Designing a minibinder against a Sphingomonas winged helix-turn-helix regulator

This site on a winged helix-turn-helix transcriptional regulator from Sphingomonas sp. mixes exposed hydrophobic side chains with charged and polar ones. A binder has to cover the greasy surface without stripping water from polar groups that it cannot offer a partner.

Target sequence: MPLRNREFELLSHLAAHPGRFVSRSRLLADIWGLAFDPGTNVVAVHISNLRAKLDRPFAYSMIEGAKGLGYRLNAV

Starting minibinder, 73 residues: LGRLIVRHAMLYVRAKRTDSTRVFERLVREARRVLREAFRAARGMPDVRELLGDMGDKLREAVREFRRRAAAQ

Co-folded model of the target and the binder:
């Protein structure tokens, strides 16, 4: 069963920690209530969808990902 | 458009964190203004307008929750 779409919850969670990385594990727990990685890449898919909406027509992303650190919302 | 969406998210987060009715109402008023502007900018973008709709739903939820907390005091 696919997980519920929580794009704004994800954005608002990142906005609560502006400029700070939020780990993938933390996002899974806080937004979807999961204690484990379901293997569906739900965080990555939601980030991709957000970037597509936020970055039109910009050349750079407002959401930064860093391997091992997670994701953060860069200040405008 | 992306800047408006991020600005709304920042206003939403601050609104949910304040216990001040005056500050809450100011933040919600600004968040609503930003959302209206975002809807106008998202003309012809159904995927973005769907997100904006969800943002509006969440803001209404926050207003109801704030009023419930205020009434309990």
């Amino acid at each position: 069963m696919p997980l519920r779409n929580r794009e704004f919850e994800l954005l608002s969670h990142l906005a609560a920690h502006p400029g700070r990385f939020v780990s993938r594990s933390r996002l899974l727990a806080d937004i979807w209530g999961l204690a484990f990685d379901p293997g569906t890449n739900v965080v990555a898919v939601h980030i991709s969808n957000l970037r597509a909406k936020l970055d039109r027509p910009f050349a750079y992303s407002m959401i930064e990902g860093a391997k091992g650190l997670g994701y953060r919302l860069n200040a405008v | 458009l992306g800047r408006l969406i991020v600005r709304h998210a920042m206003l939403y987060v601050r609104a949910k964190r304040t216990d001040s009715t005056r500050v809450f109402e100011r933040l919600v008023r600004e968040a609503r203004r930003v959302l209206r502007e975002a809807f106008r900018a998202a003309r012809g973008m159904p995927d973005v307008r769907e997100l904006l709709g969800d943002m509006g739903d969440k803001l209404r939820e926050a207003v109801r929750e704030f009023r419930r907390r205020a009434a309990a005091q």

All structures and outcomes here are computed predictions, not laboratory measurements.

At the start, the binder's first helix lies against target residues including Phe8, Leu11, Ala15, Leu54 and Met62. Its third helix also meets target Phe8, rests on Lys53, and forms salt bridges with Glu9 and Arg56. Each round alters the current lead, the best design so far, and is judged against it.

Round 1. Binder tyrosine 12 to histidine gives a design that is inferior by the score. Tyr12, in the first helix, lies against target Phe8 and Ser12. The smaller, more polar imidazole may cover them less well, but the variant cannot be placed reliably, so its contacts are unknown. Tyr12 stays.

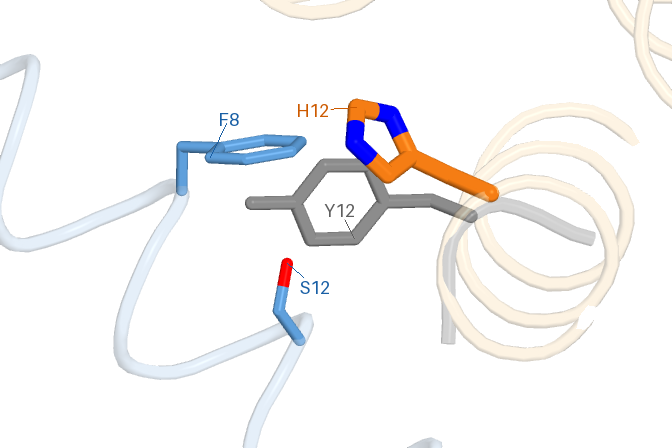
Binder tyrosine 12 to histidine, with the old side chain in gray, the new one in orange, and target Phe8 and Ser12 in blue. In every panel, a dashed line is a polar contact in that particular model; the description keeps to bonds found in a majority of the models.

Round 2. On changing binder lysine 58 to tyrosine, the modelled interface improves. Lys58, in the third helix, touches target Phe8 and forms a salt bridge with Glu9. Tyrosine lies against target Asn5, Phe8 and Glu9, and hydrogen-bonds to Glu9 and the Asn5 backbone. Elsewhere, binder Asp54 gains a hydrogen bond to target Asn5, while binder Arg17 loosens from target Ala16. A ring that covers surface while still offering a polar partner seems worth more here than the charge pair. This becomes the current lead.

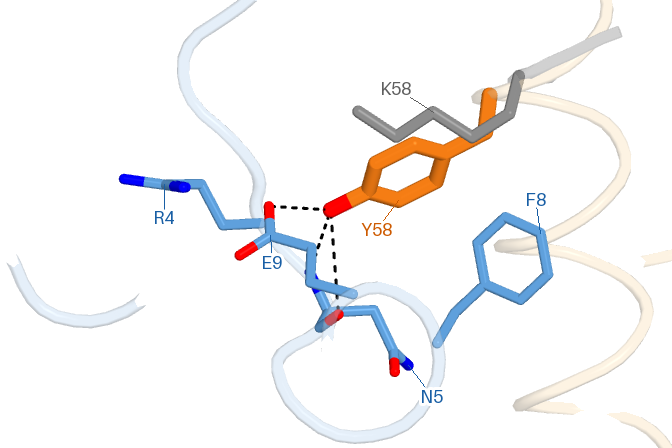
Binder lysine 58 to tyrosine, beside target Arg4, Asn5, Phe8 and Glu9.

Round 3. Binder arginine 17 to tyrosine and arginine 64 to leucine together leave the score about level. Arg17 only grazes target Ala16, and Tyr17 finds no lasting partner. Position 64 has none in either form. The binder sheds some contact with target Ala15 and Lys53 at no evident cost, and neither substitution is kept.

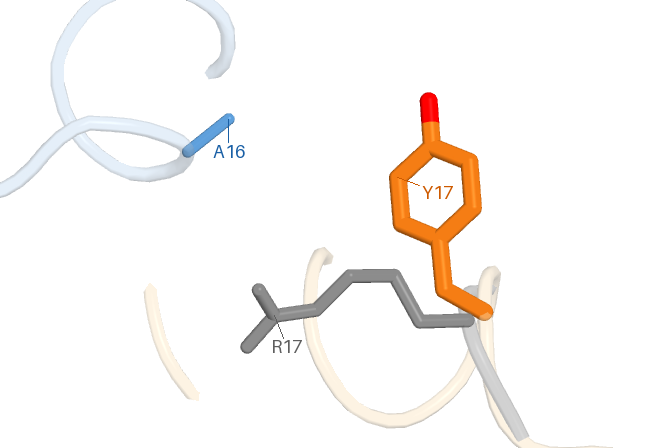
Binder arginine 17 to tyrosine, near target Ala16.

Round 4. With binder valine 6 to leucine and tyrosine 58 to tryptophan, the modelled interface deteriorates sharply. Val6, in the first helix, sits on target Met62 and Leu73, while Tyr58 bonds to target Asn5 and Glu9. Both replacements are bulkier and tryptophan lacks the hydroxyl, so crowding or lost hydrogen bonds could be responsible. No dependable arrangement emerges to show which, and both are dropped.

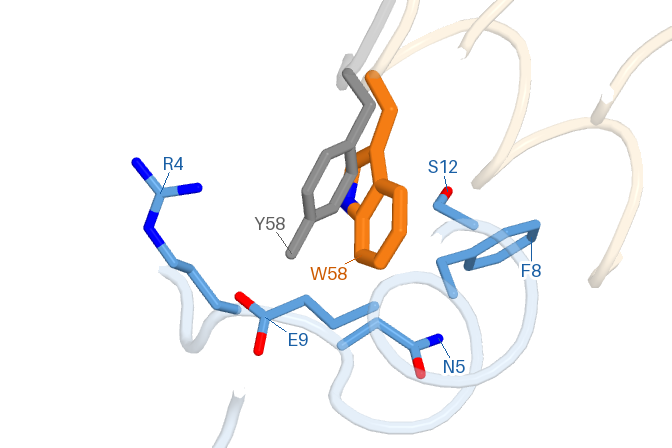
Binder tyrosine 58 to tryptophan, with target Arg4, Asn5, Phe8, Glu9 and Ser12.

Round 5. The binder substitutions are isoleucine 5 to glutamine, glutamate 37 to alanine, alanine 41 to valine and tyrosine 58 to serine, and the result is far inferior by the score. In the current lead, Ile5 touches target Leu54 and Tyr58 covers target Phe8, whereas the two second-helix positions make no steady contact. Losing nonpolar surface at 5 and 58 is a plausible cause, though the variant's placement is uncertain and no substitution is isolated. None is retained.

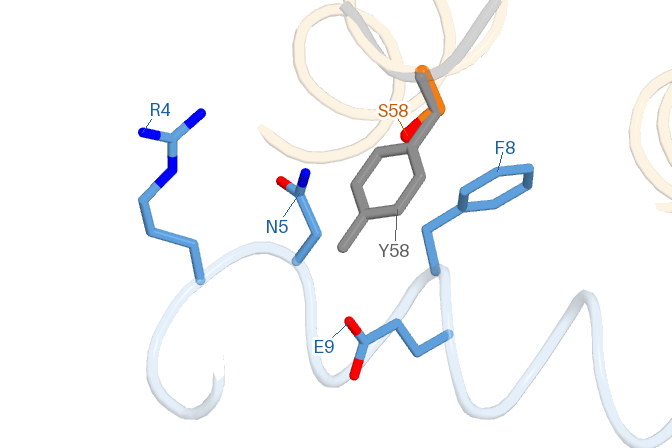
Binder tyrosine 58 to serine, with target Arg4, Asn5, Phe8 and Glu9.

Round 6. Binder leucine 1 to phenylalanine, arginine 3 to glutamine, methionine 45 to tyrosine and leucine 51 to glutamate come together, and the modelled interface deteriorates. Leu51, in the third helix, rests on target Phe8 and Lys53. Glutamate gains a salt bridge with Lys53 and a hydrogen bond to target Asn5, but leaves Phe8 and brings its charge close to target Glu7. That repulsion may outweigh the gains. Binder Phe1 reaches target Arg56 and Pro57, positions 3 and 45 remain marginal, and binder Asp47 and Val48 slip off Lys53. The set is discarded.

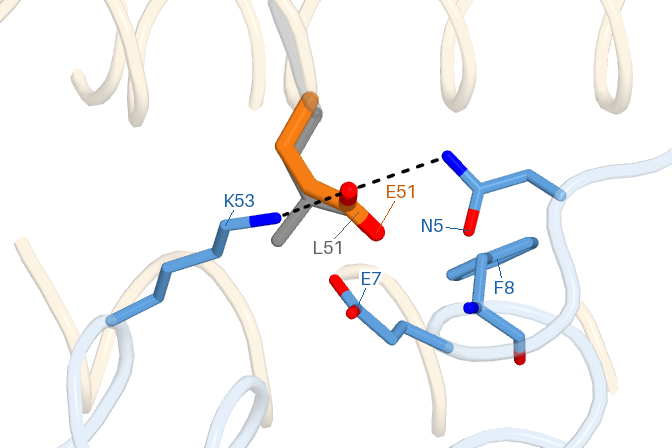
Binder leucine 51 to glutamate, among target Asn5, Glu7, Phe8 and Lys53.

Round 7. Binder leucine 1 to tyrosine with valine 48 to aspartate proves inferior by the score. Position 1 only brushes the target either way. Asp48 keeps valine's contact with target Lys53 and adds a salt bridge to Arg56, but among other shifts, binder Asp54 loses its hold on target Asn5. The new charge pair may not repay such losses, and the current lead stands.

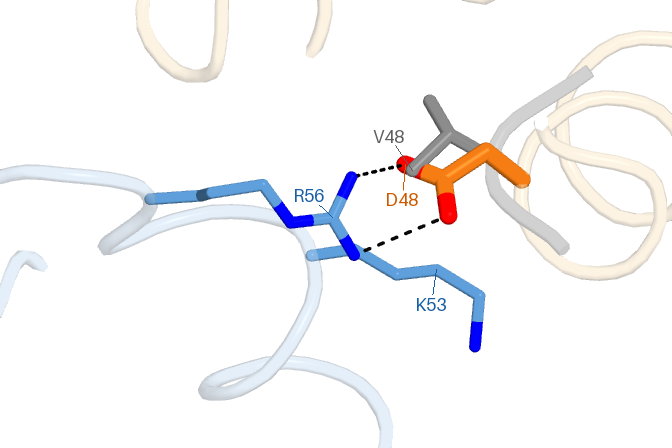
Binder valine 48 to aspartate, beside target Lys53 and Arg56.

Round 8. After binder isoleucine 5 to leucine and tyrosine 12 to glutamate, the modelled interface deteriorates greatly. Ile5 meets target Leu54 and Tyr12 meets target Phe8 and Ser12, but their replacements cannot be located with confidence. As in round 1, losing the tyrosine ring may matter, although the altered branching at 5 could contribute. Neither is kept.

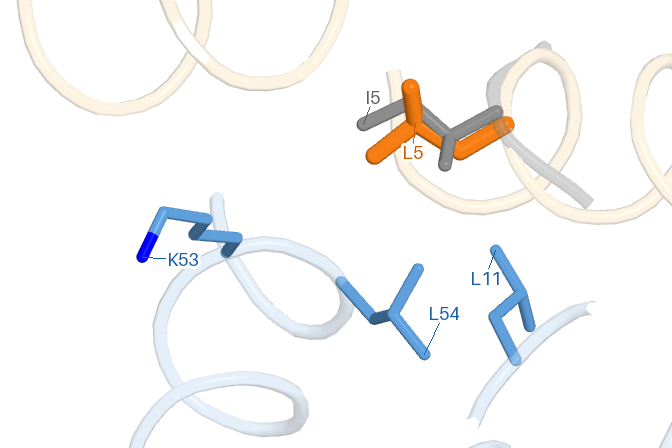
Binder isoleucine 5 to leucine, with target Leu11, Lys53 and Leu54.

Round 9. Binder arginine 3 to glutamate makes no appreciable difference to the score. Both side chains merely skim target Met62, which probably explains why reversing the charge matters so little. The current lead is unchanged.

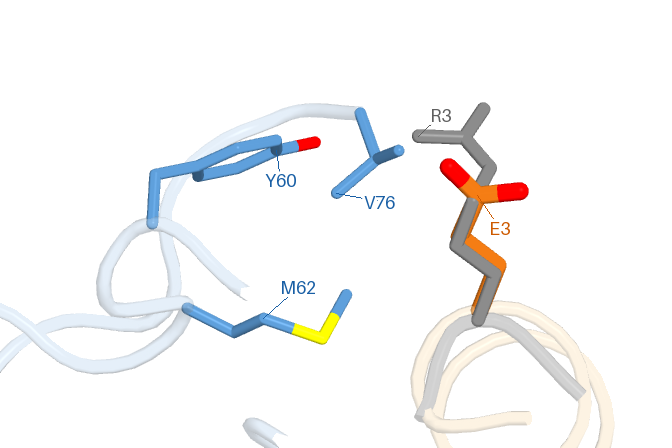
Binder arginine 3 to glutamate, near target Tyr60, Met62 and Val76.

Round 10. Binder leucine 1 to alanine and leucine 51 to phenylalanine yield a design superior by the score. Position 1 stays at the fringe of target Arg56. Phe51 keeps leucine's contacts with target Phe8 and Lys53 and extends to Asn5, Glu7 and Leu50. The broad, uncharged ring is the likelier source of the gain, though the substitutions are not tested apart. Both enter the current lead.

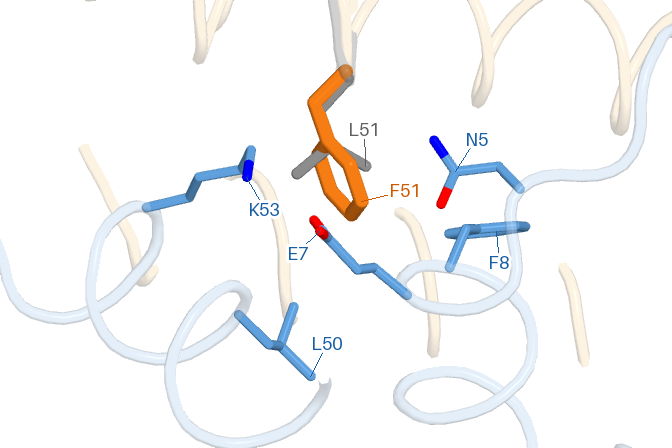
Binder leucine 51 to phenylalanine, among target Asn5, Glu7, Phe8, Leu50 and Lys53.

Round 11. With binder glutamate 61 to arginine, the modelled interface holds about steady. Glu61 touches target Pro2, and arginine just reaches target Leu3. Neither forms a salt bridge, so charge appears unimportant at this edge. Glu61 stays.

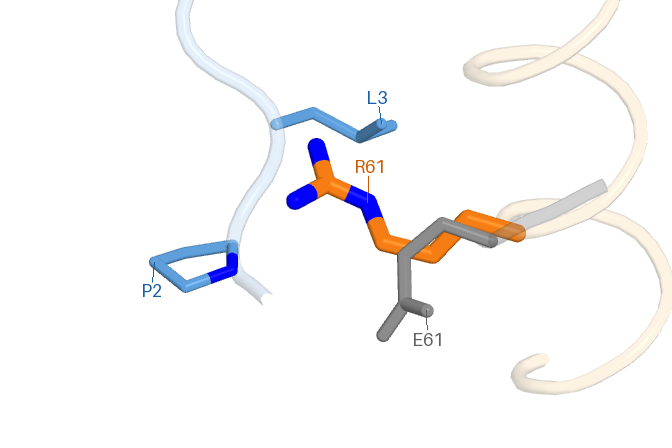
Binder glutamate 61 to arginine, near target Pro2 and Leu3.

Round 12. Binder arginine 3 to glutamate, valine 6 to proline, histidine 8 to phenylalanine and arginine 17 to glutamate are combined, and the modelled interface improves. The binder settles into a shifted position. Glu3 moves from target Met62 to Tyr60 and Val76. Pro6 keeps target Met62 and Leu73, trading Leu54 for Tyr60 and Val76. Binder Phe8 lies against target Phe8, which histidine hardly reaches, while Glu17 gives up arginine's hydrogen bond to the target Ala16 backbone.

Elsewhere, binder Ile5 and Ala41 gain target Phe58, and binder Met10 leaves target Ala15 and Pro18. Proline is often tolerated near the start of a helix, and the shift may cover the hydrophobic surface better, but no single substitution can be credited. All four are carried forward.

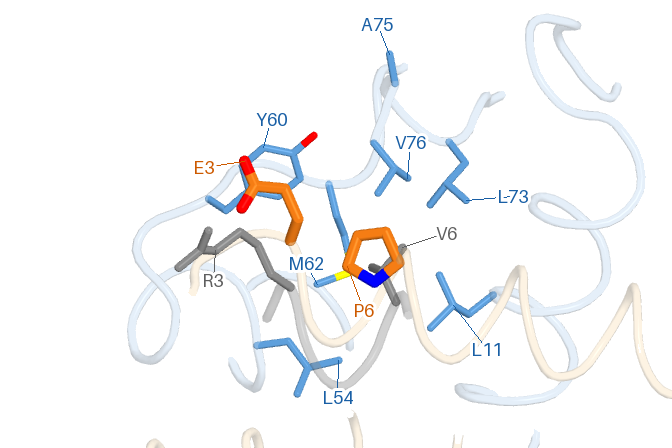
Binder valine 6 to proline and arginine 3 to glutamate, with target residues including Leu54, Tyr60, Met62, Leu73 and Val76.

Round 13. Binder isoleucine 5 to valine plus aspartate 54 to asparagine is roughly equal by the score. Val5 touches target Leu54 instead of Phe58 and Met62, and Asn54 stays against target Asn5 without the hydrogen bond. The exchanged contacts may about balance. Neither substitution is adopted.

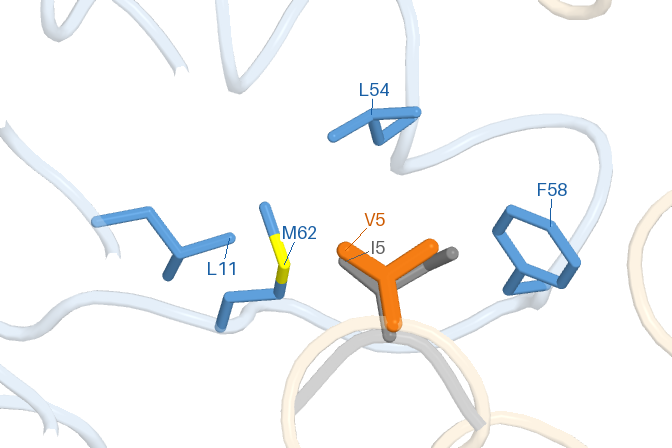
Binder isoleucine 5 to valine, with target Leu11, Leu54, Phe58 and Met62.

Round 14. Changing binder phenylalanine 51 to asparagine makes the modelled interface deteriorate. The ring spans target Asn5, Glu7, Phe8, Leu50, Lys53 and Leu54. Asparagine hydrogen-bonds to the backbone of target Leu3 and Lys53, but of the ring's partners it retains only Lys53. This lone substitution suggests that broad nonpolar coverage matters more here than added hydrogen bonds. Phe51 remains.

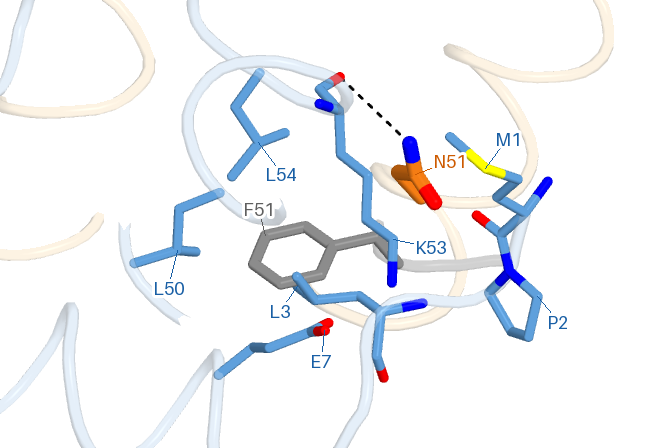
Binder phenylalanine 51 to asparagine, with target residues including Leu3, Glu7, Leu50, Lys53 and Leu54.

Round 15. Binder aspartate 54 to asparagine, now alone, leaves the score essentially unmoved. The hydrogen bond to target Asn5 gives way to a glancing contact, suggesting that this bond contributes little. Asp54 is retained.

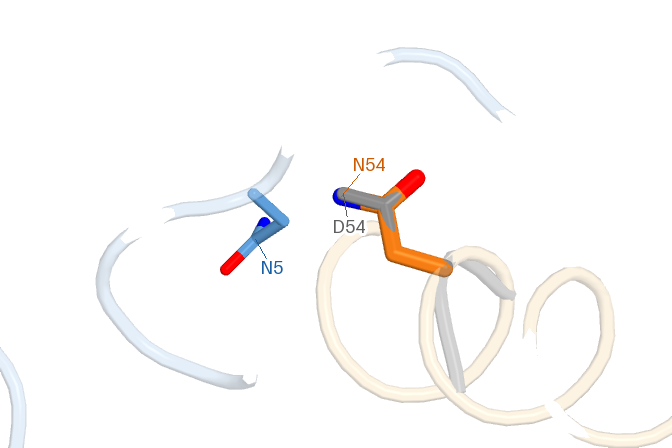
Binder aspartate 54 to asparagine, beside target Asn5.

Round 16. Binder glycine 2 to leucine, methionine 45 to isoleucine, valine 48 to tyrosine and tyrosine 58 to arginine produce a design markedly inferior by the score. Arg58 keeps only target Phe8, losing tyrosine's hydrogen bonds and its contacts with Leu3, Asn5 and Glu9. Ile45 loses target Pro57, and binder positions 5 and 48 both leave target Phe58. Leu2 gains target Tyr60 and binder Glu50 pairs with target Arg4, apparently too little to compensate. The damage may be shared among the substitutions, and none is kept.

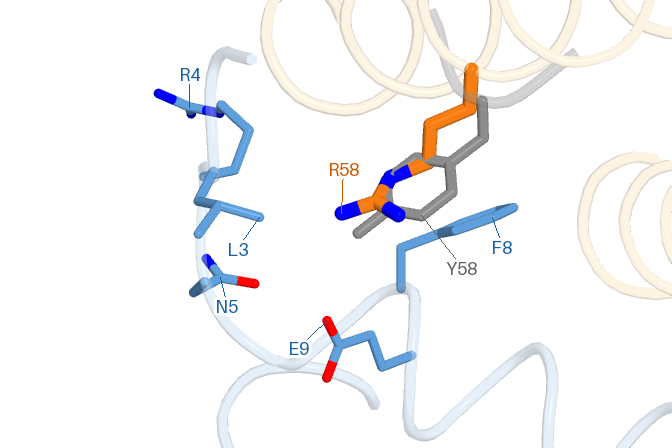
Binder tyrosine 58 to arginine, with target Leu3, Arg4, Asn5, Phe8 and Glu9.

The best design overall is the one from round 12, which carries Ala1, Glu3, Pro6, Phe8, Glu17, Phe51 and Tyr58. It is far superior to the start by the score, and its interface is predicted with confidence.

Final sequence: AGELIPRFAMLYVRAKETDSTRVFERLVREARRVLREAFRAARGMPDVREFLGDMGDYLREAVREFRRRAAAQ

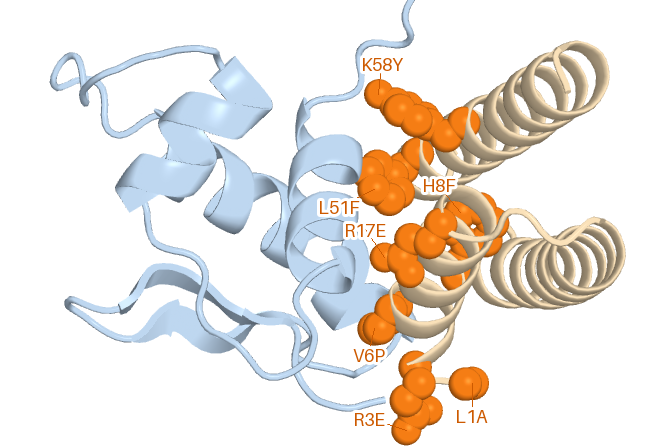
The final complex, with the target in pale blue, the binder in pale orange, and side chains that differ from the start as orange spheres.

The predictions favor a binder that surrounds target Phe8 with aromatic and nonpolar side chains, here binder Phe8, Tyr12, Phe51, Met55 and Tyr58. Single substitutions give the clearest support at three positions: tyrosine at 58, combining a ring with hydrogen bonds to target Glu9 and the Asn5 backbone; a broad hydrophobic ring at 51; and tyrosine at 12. A second patch, formed by target Pro57, Phe58, Tyr60, Met62, Leu73 and Val76, is met largely by compact nonpolar binder residues such as Ile5, Pro6, Ala41 and Val48, though their individual roles are less certain.

The predictions disfavor polar or acidic residues at binder 51, even when they add hydrogen bonds or a salt bridge. Every design that replaces Tyr12 or Tyr58 also fares worse, although most of them carry other changes. Swapping or removing charge at binder 3, 54 or 61 does little by itself to the modelled interface.